The only tryptophan in the target, a DUF4440 domain-containing protein from Pseudomonas, lies on a strand within a binding site rich in aromatic and aliphatic side chains. The binder is an antibody Fv. All complexes described here are modeled, and the binding outcomes are predictions drawn from them, not measurements.

Target sequence: MQSGEPQQVAALYSDDAILLPTLSSKPRLTAESRIDYFKGFLSKQPSGVLNTYHVTQGCNMVNLSGLYTFTFARTGEKVPARYSFTYRLDAGHWLIHSHHSSLLPGS

Starting Fv: VH: EVQLQQSGADLVKPGASVKLSCTASGFSFILLTMHWVKQRPEQGLEWIGRIFSLSGRTKYDPKFQGKATITTDTSSNTAYLQLSSLTSEDTAVYYCASSFSLGFIYEYYWGQGTSVTVSS VL: DIQMTQSPASLSASVGETVTITCRASGNIYNFLAWYQQKQGKSPQLLVYSASFREDGVPSRFSGSGSGTQYSLKINSLQPEDFGSYYCQHHLFNPLTFGGGTKLEIK

Backbone model:
Amino acid sequence: MQSGEPQQVAALYSDDAILLPTLSSKPRLTAESRIDYFKGFLSKQPSGVLNTYHVTQGCNMVNLSGLYTFTFARTGEKVPARYSFTYRLDAGHWLIHSHHSSLLPGS
Amino acid sequence: EVQLQQSGADLVKPGASVKLSCTASGFSFILLTMHWVKQRPEQGLEWIGRIFSLSGRTKYDPKFQGKATITTDTSSNTAYLQLSSLTSEDTAVYYCASSFSLGFIYEYYWGQGTSVTVSS
Amino acid sequence: DIQMTQSPASLSASVGETVTITCRASGNIYNFLAWYQQKQGKSPQLLVYSASFREDGVPSRFSGSGSGTQYSLKINSLQPEDFGSYYCQHHLFNPLTFGGGTKLEIK
Repeated sequence: MQSGEPQQVAALYSDDAILLPTLSSKPRLTAESRIDYFKGFLSKQPSGVLNTYHVTQGCNMVNLSGLYTFTFARTGEKVPARYSFTYRLDAGHWLIHSHHSSLLPGS
Repeated sequence: EVQLQQSGADLVKPGASVKLSCTASGFSFILLTMHWVKQRPEQGLEWIGRIFSLSGRTKYDPKFQGKATITTDTSSNTAYLQLSSLTSEDTAVYYCASSFSLGFIYEYYWGQGTSVTVSS
Repeated sequence: DIQMTQSPASLSASVGETVTITCRASGNIYNFLAWYQQKQGKSPQLLVYSASFREDGVPSRFSGSGSGTQYSLKINSLQPEDFGSYYCQHHLFNPLTFGGGTKLEIK
């Protein structure tokens, strides 16, 4: 069964994580909703490049913010975006608690 | 760009243990997945396992369960591979490699390799 | 866990020929497949990632293709420097598994 890849990507997120994805208007606030998003996302055969990054580390949180670009092999589409990841220490494990991704403003 | 520097060659006796190191620079270590790969002389590449530096979670190929232990030290940006109960089958070059924690972002870098020779 | 089956194990060819190396995954890997070249005594060098994206600096005579469980690396008009070993690799954060390798030798 090949349902594992979307679930494995979603497992990087905490159970109460907030995913605000670039390519969907729907916030993904549950594991099920995040898995559903990644099923669609992975089906487009994405490849991502971190263009820039900035790391801020607190006691129980790490923020990674910057620019990344997705290219989808199925369509050839490139999606340059801004991102912000907030990782939180949950019961001895660092997981993504918040992920915001938005299109770069019009060129 | 991530750069991975591995520890030097080891000559060890059967039955002993060895601990190899791989120090990362050029990117935030806690965001890297660190992999270890074995290559015996004239043989292919065998994935041993990986550790998510951020969470400390590991996964191993079943062949290396009980043989290999992967750890990290985030204060020194270093991943380790410990090999126990060494035999001649453990004679190989061991590579570390890094990737970004999200698998669909392809930032893959390799260390130079560490040669381990097990002989009496 | 995903198993990678690579063929052929060895291949003899002349400079100027075109060769194709194939890799089969035991389940859908959503184009998370890389191709590496390894020269004797050196670390593996990335050629292609995400099934079809060439790494910077890799000559255009290398091309990757495929989807689902079936992937190929094609090398057009072989050059003397192209001889060596080639490996496919599944590269999602699950086990990074390698194909058994293909030794490409000069005829």

Numbering is sequential along each chain. Binder residues are marked HC (heavy chain) or LC (light chain), and unmarked residues belong to the target. Each mutant is built on and compared with the parent, the best design up to that point.

At the start, CDR-H3 supplies much of the hydrophobic contact, with HC Leu102 against Phe85, HC Phe104 against Phe41 and Phe70, and HC Ile105 against Gly48, Leu50 and Tyr68. HC Leu54 meets the tryptophan, Trp94.

## Mutant 1: CDR-L1

LC G27E leaves predicted binding about the same. The glycine has no steady contact, whereas the glutamate hydrogen-bonds to Ser3. Elsewhere, HC Arg57 loses its hydrogen bond to His93, which may offset the gain. The mutation is not kept.

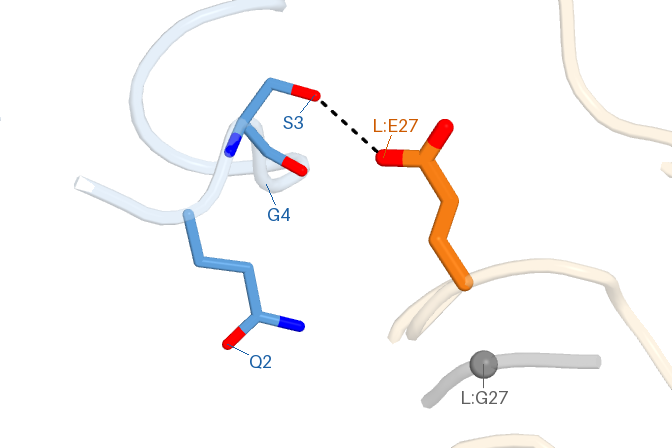
LC G27E near Gln2, Ser3 and Gly4, with the old side chain in gray, the new one in orange and target residues in blue. In every panel, a dashed line is a polar contact in that particular model; a bond that most other predictions lack is treated as absent in the text.

## Mutant 2: LC framework

LC Y49V makes little difference to predicted binding. The tyrosine only grazes Ser47, so there may be little to lose, but the valine cannot be placed reliably and the contacts offer no firm explanation. The parent stays.

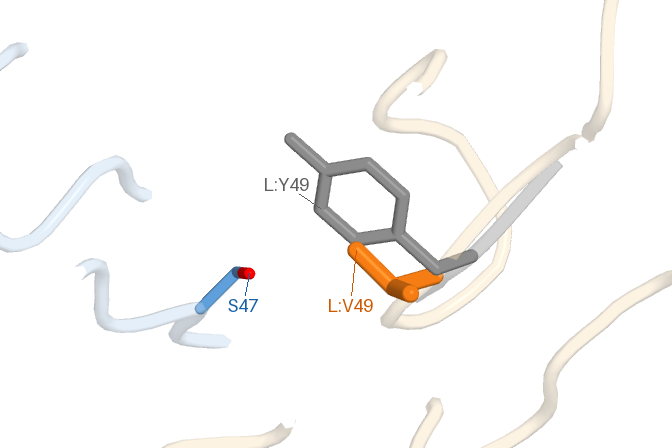
LC Y49V beside Ser47.

## Mutant 3: CDR-L1

LC N31Y is predicted to improve binding. The asparagine both touches and hydrogen-bonds to Gln45, in a target loop, and the tyrosine keeps only the packing. A broad ring against the glutamine is apparently worth more than that hydrogen bond. This mutant becomes the parent.

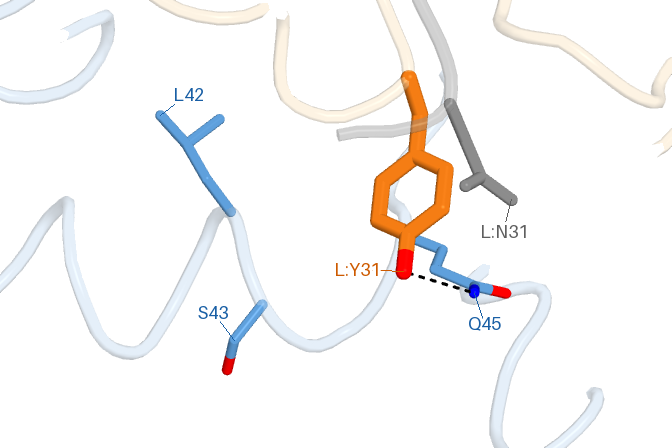
LC N31Y with Leu42, Ser43 and Gln45.

## Mutant 4: CDR-H2, H3 and L3

HC L54A/G103P/Y106S with LC F93N is a better predicted binder, and its pose shifts. HC Ala54 gives up the leucine's contact with Val62 but stays against Trp94 and adds a backbone hydrogen bond to it. HC Pro103 nestles against Tyr13 and Phe85, where the glycine made only glancing contacts, and may also stiffen the loop.

HC Ser106 replaces a tyrosine with no steady partner, hydrogen-bonding to Ser47 and pairing backbones with Gly48. LC Asn93 trades the phenylalanine's contacts with Val9 and Leu12 for a hydrogen bond to Glu5. No single mutation can be credited, and all four are carried forward.

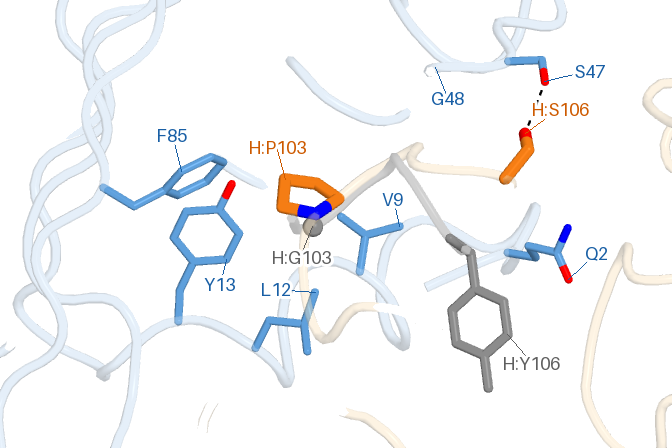
HC G103P/Y106S among Tyr13, Ser47, Gly48 and Phe85.

## Mutant 5: CDR-H1, H3 and L2

HC L31I/S101L with LC S50Q/F53W is predicted to impair binding. HC Ile31 keeps Leu64 and Tyr87, and HC Leu101 adds Leu12. LC Gln50 exchanges the serine's hydrogen bond to Ser47 for one to the Pro46 backbone, while LC Trp53 adds Phe72 to the phenylalanine's partners. LC Tyr31 loses Ala73, but the contacts otherwise do little to explain the decline. The parent is retained.

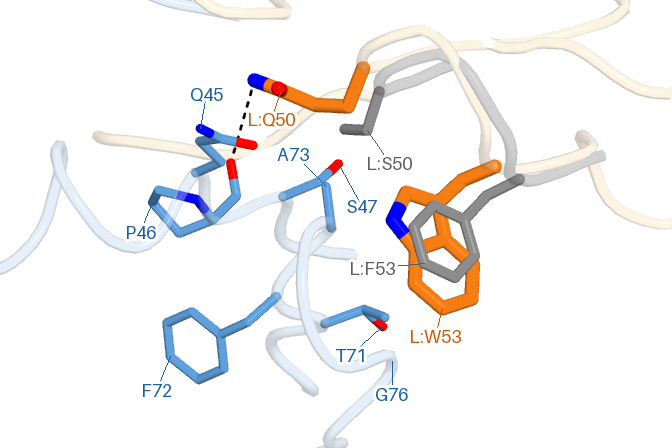
LC S50Q/F53W along Pro46, Ser47, Thr71, Phe72 and Ala73.

## Mutant 6: CDR-H3 and the LC loops

HC P103T with LC F32G/S50G/N94L gives a poorer predicted binder. HC Thr103 touches Val9 in place of Tyr13 and Phe85, and its neighbors HC Ser101 and HC Leu102 both lose Tyr87. The glycines remove the packing of LC Phe32 against Gly4 and Leu42 and the hydrogen bond from LC Ser50 to Ser47. LC Leu94, like the asparagine, hardly reaches the target. The combined losses probably explain the result, and nothing is kept.

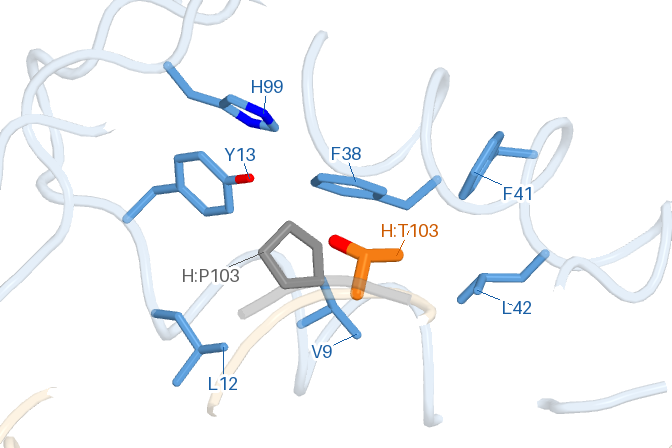
HC P103T near Val9, Leu12 and Tyr13.

## Mutant 7: CDR-L2

With LC S50L, predicted binding improves. The serine's hydrogen bond to Ser47 gives way to leucine packing against both Ser47 and Ala73. As at LC position 31, covering small or uncharged target side chains seems to pay better than a hydrogen bond that water could also supply. This is the new parent.

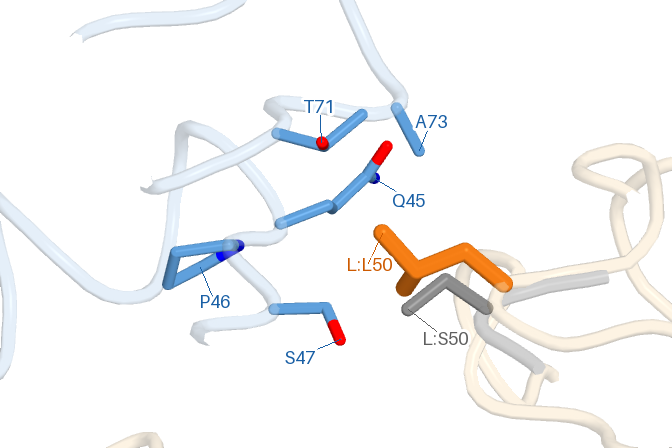
LC S50L with Ser47, Ala73 and their neighbors.

## Mutant 8: CDR-H3 and L2

HC L102I/P103G/F104Y with LC L50V is a far poorer predicted binder. In the parent, HC Leu102 contacts Leu50, Leu64, Phe85 and Tyr87, while HC Phe104 sits among Val9, Phe38, Phe41, Leu42, Pro46 and Phe70. None of the new residues can be positioned with confidence. A hydroxyl in that nonpolar pocket and a more flexible loop are plausible costs, but neither is isolated. The parent stands.

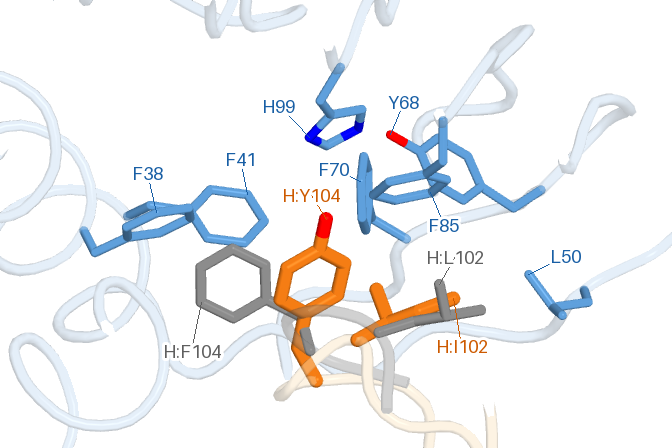
HC L102I/F104Y among Phe38, Phe41, Leu50, Phe70 and Phe85.

## Mutant 9: CDR-H3, L2 and L3

HC S106A with LC F53Y/L96M impairs predicted binding. HC Ala106 keeps the backbone pairing with Gly48 and touches Gln2, but has no hydroxyl for Ser47. LC Tyr53 holds Thr71 and loses Ala73, and LC position 96 has no steady contact either way. LC Phe32 and LC Leu92 also lose Gly4. Several small losses may add up, and the mutant is dropped.

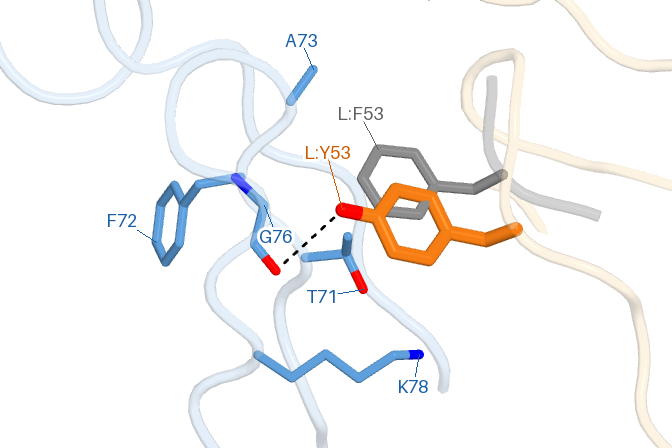
LC F53Y beside Thr71, Phe72 and Ala73.

## Mutant 10: CDR-H2, L1 and L3

For HC S55N with LC F32Y/L92R, predicted binding is essentially unchanged. LC Tyr32 keeps Gly4 and Gln45 and adds Gln2, and LC Arg92 makes further contact with Gly4. Against this, HC Asn55 lacks the serine's backbone hydrogen bond to His93, and LC Asn93 packs less against Glu5. Gains and losses appear to cancel, so the parent remains.

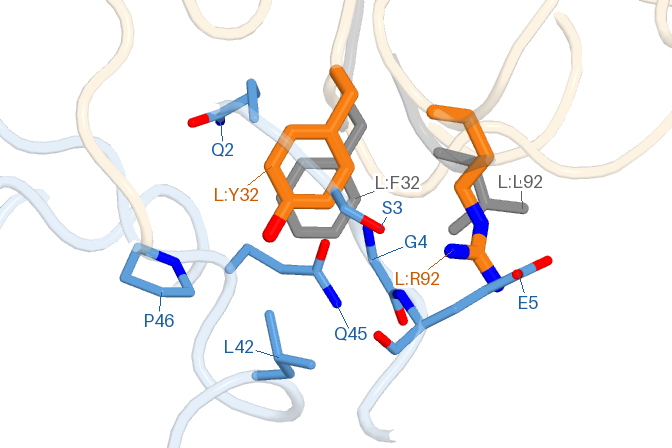
LC F32Y/L92R around Gln2, Gly4, Glu5 and Gln45.

## Mutant 11: CDR-H3 and L1

HC F104R with LC Y30H/F32L is predicted to impair binding severely. HC Arg104 forms a salt bridge with Glu5 and still touches Leu42 and Pro46, but abandons Val9, Phe38, Phe41 and Phe70. LC His30 keeps the tyrosine's contact with Gln45, whereas LC Leu32 loses both Gly4 and Gln45. The salt bridge probably cannot repay the loss of aromatic packing, though the LC mutations may share the cost. None is kept.

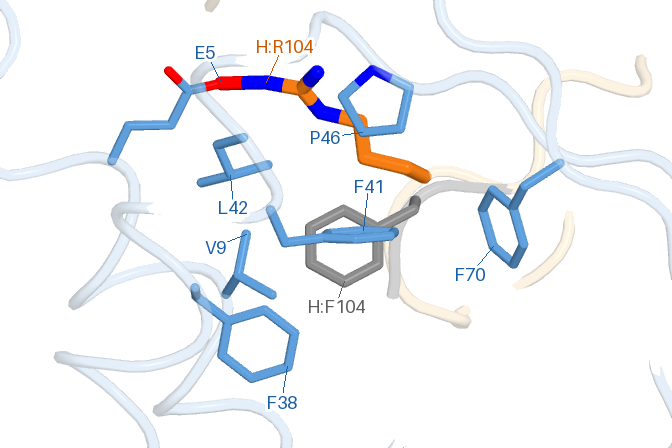
HC F104R with Glu5, Phe38, Phe41 and Phe70.

## Mutant 12: CDR-H1, H3 and L1

HC G26L/P103V/E107K with LC F32Y is a poorer predicted binder. HC Val103 contacts Val9 instead of Tyr13 and Phe85, as the threonine did. HC Lys107 loses the glutamate's contact with Val49 and its hydrogen bond to the Leu50 backbone, likely because lysine cannot accept one.

HC Leu26 skims Tyr53 just as the glycine does, but HC Phe27 leaves Leu50 and Leu64. LC Tyr32 swaps Gly4 for a hydrogen bond to the Pro46 backbone. The parent is unchanged.

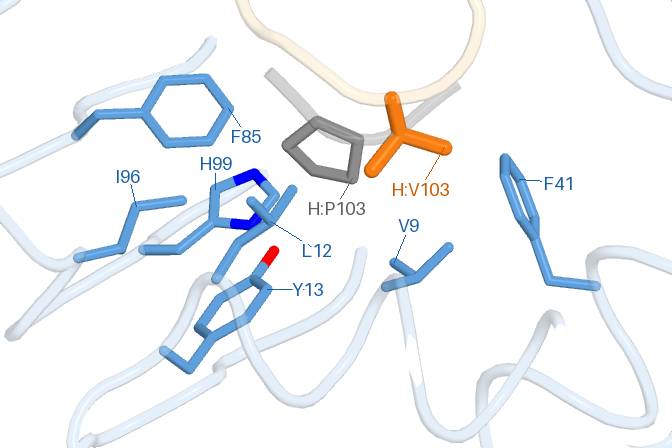
HC P103V near Val9, Tyr13 and Phe85.

## Mutant 13: CDR-H1 and H3

Predicted binding is greatly impaired by HC G26M/F27W/L102V/P103L. HC Met26 finds no steady partner, and HC Trp27 merely brushes Val55, giving up the phenylalanine's Leu50, Tyr53 and Leu64. The shorter HC Val102 retains only Phe85. HC Leu103 turns to Val9 and Phe38, and HC Phe104 loses Phe70. Both loops seem to lose their fit to the hydrophobic strands, and the mutant is discarded.

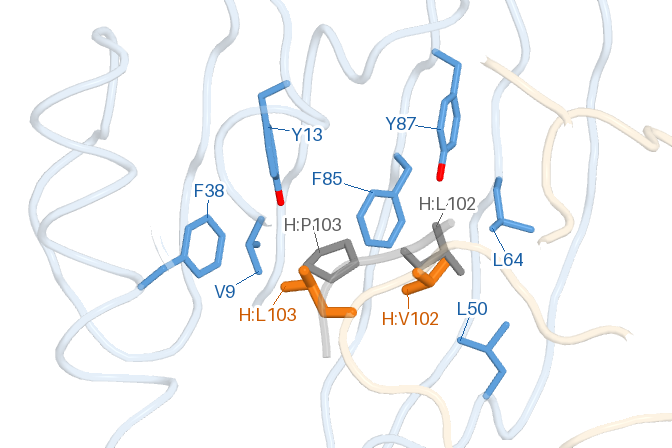
HC L102V/P103L among Val9, Phe38, Leu50, Leu64 and Phe85.

## Mutant 14: CDR-H1, H2 and L2

HC G26R/F52V with LC L50F/F53M is predicted to impair binding. HC Arg26 gains a backbone hydrogen bond to Tyr53, and LC Phe50 extends the leucine's contacts to Gln45 and Pro46. However, HC Val52 no longer reaches Leu12, LC Met53 loses Ala73, and LC Phe32 loses Gln45. These losses may outweigh the gains. The parent is kept.

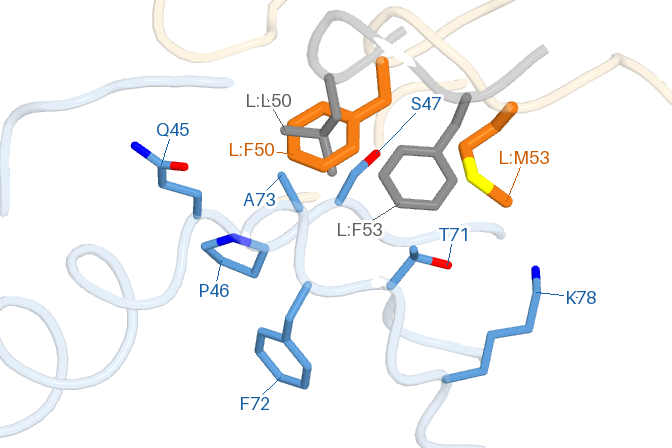
LC L50F/F53M along Gln45, Pro46, Ser47, Thr71 and Ala73.

## Mutant 15: CDR-H3 and L1

HC L102G/P103T with LC Y31I yields a much poorer predicted binder. The mutations remove side chains that meet Leu50, Leu64, Tyr13, Phe85 and Tyr87, along with the LC ring against Gln45 and Ala73. Where the replacements sit is uncertain, so lost packing is only a likely explanation. Nothing carries forward.

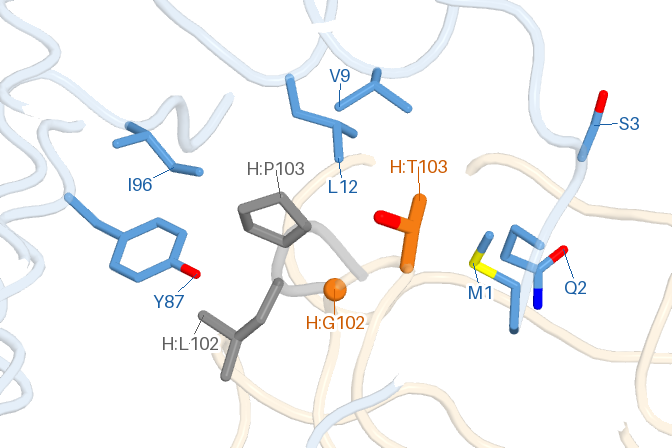
HC L102G/P103T near Met1, Val9, Leu12 and Tyr87.

## Mutant 16: CDR-H1, H3 and LC framework

HC L31F/S101I with LC Y49S is neither a better nor a poorer predicted binder. HC Phe31 adds Val55 and Val62 to the leucine's Leu64 and Tyr87. HC Ile101 loses the backbone hydrogen bond to Tyr87, LC Ser49 has only faint contact with Ser47, and LC Tyr30 and LC Phe32 leave Gln45. The extra packing may just balance these losses, and the parent stays.

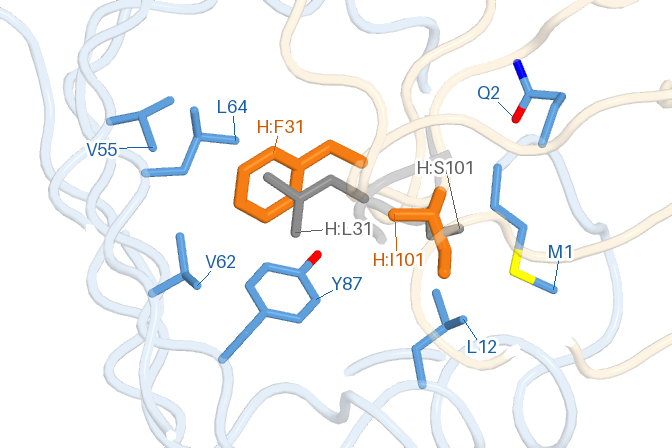
HC L31F/S101I with Leu12, Val55, Val62, Leu64 and Tyr87.

## Mutant 17: CDR-H1 and H3

HC S28T/T33I/L102I is predicted to improve binding. HC Thr28 lightly touches Val55 and HC Ile33 rests against Met1, where neither old residue had a steady contact. HC Ile102 keeps Leu50, Leu64 and Phe85, gives up Tyr87 and pairs backbones with Met1. Nearby, HC Pro103 gains Ile96 and HC Ile105 gains Val49.

Engaging the target's N-terminus may help, though no mutation is isolated. HC L102I also appears in mutant 8, which suggests that the large drop there depends on the accompanying mutations. All three are kept.

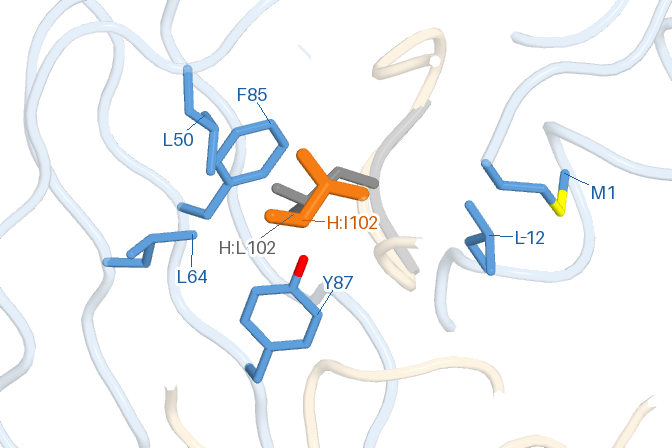
HC L102I with Met1, Leu50, Leu64, Phe85 and Tyr87.

## The final design

Mutant 17 is the best design overall, a far better predicted binder than the start, with a confidently modeled interface. It carries HC S28T/T33I/L54A/L102I/G103P/Y106S and LC N31Y/S50L/F93N.

Final Fv: VH: EVQLQQSGADLVKPGASVKLSCTASGFTFILLIMHWVKQRPEQGLEWIGRIFSASGRTKYDPKFQGKATITTDTSSNTAYLQLSSLTSEDTAVYYCASSFSIPFISEYYWGQGTSVTVSS VL: DIQMTQSPASLSASVGETVTITCRASGNIYYFLAWYQQKQGKSPQLLVYLASFREDGVPSRFSGSGSGTQYSLKINSLQPEDFGSYYCQHHLNNPLTFGGGTKLEIK

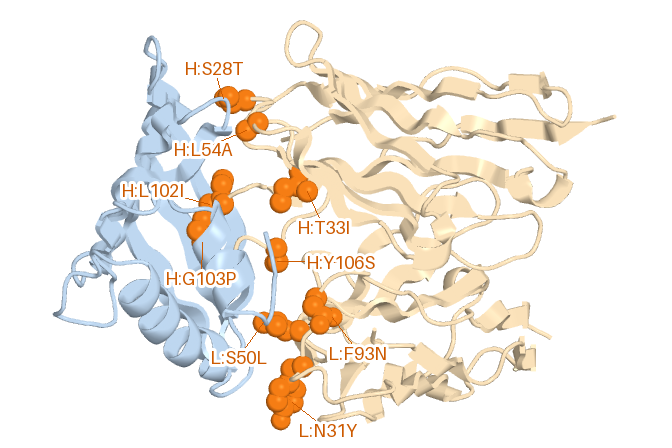
The final complex, with the target in pale blue, the binder in pale orange and side chains that differ from the start as orange spheres.

## What the target wants

The predictions favor a hydrophobic CDR-H3 at the heart of the interface: leucine or isoleucine at HC 102 against Leu50, Leu64 and Phe85, proline at HC 103 against Tyr13 and Phe85, and phenylalanine at HC 104 among Phe38, Phe41 and Phe70. HC Ile105 and HC Phe27 also cover Leu50. Polar residues fit where they have partners, with HC Ser106 at Ser47 and Gly48, HC Glu107 at the Leu50 backbone and LC Asn93 at Glu5.

The clearest evidence, from single mutations, favors tyrosine at LC 31 and leucine at LC 50, covering the surface around Gln45, Ser47 and Ala73. The models also favor a ring at LC 32 and phenylalanine at LC 53.

Changes to avoid are shortening HC 102, replacing HC Pro103, putting a hydroxyl or charge at HC 104, and removing the ring at LC 32. Each appears only in poorer predicted binders, though always alongside other mutations.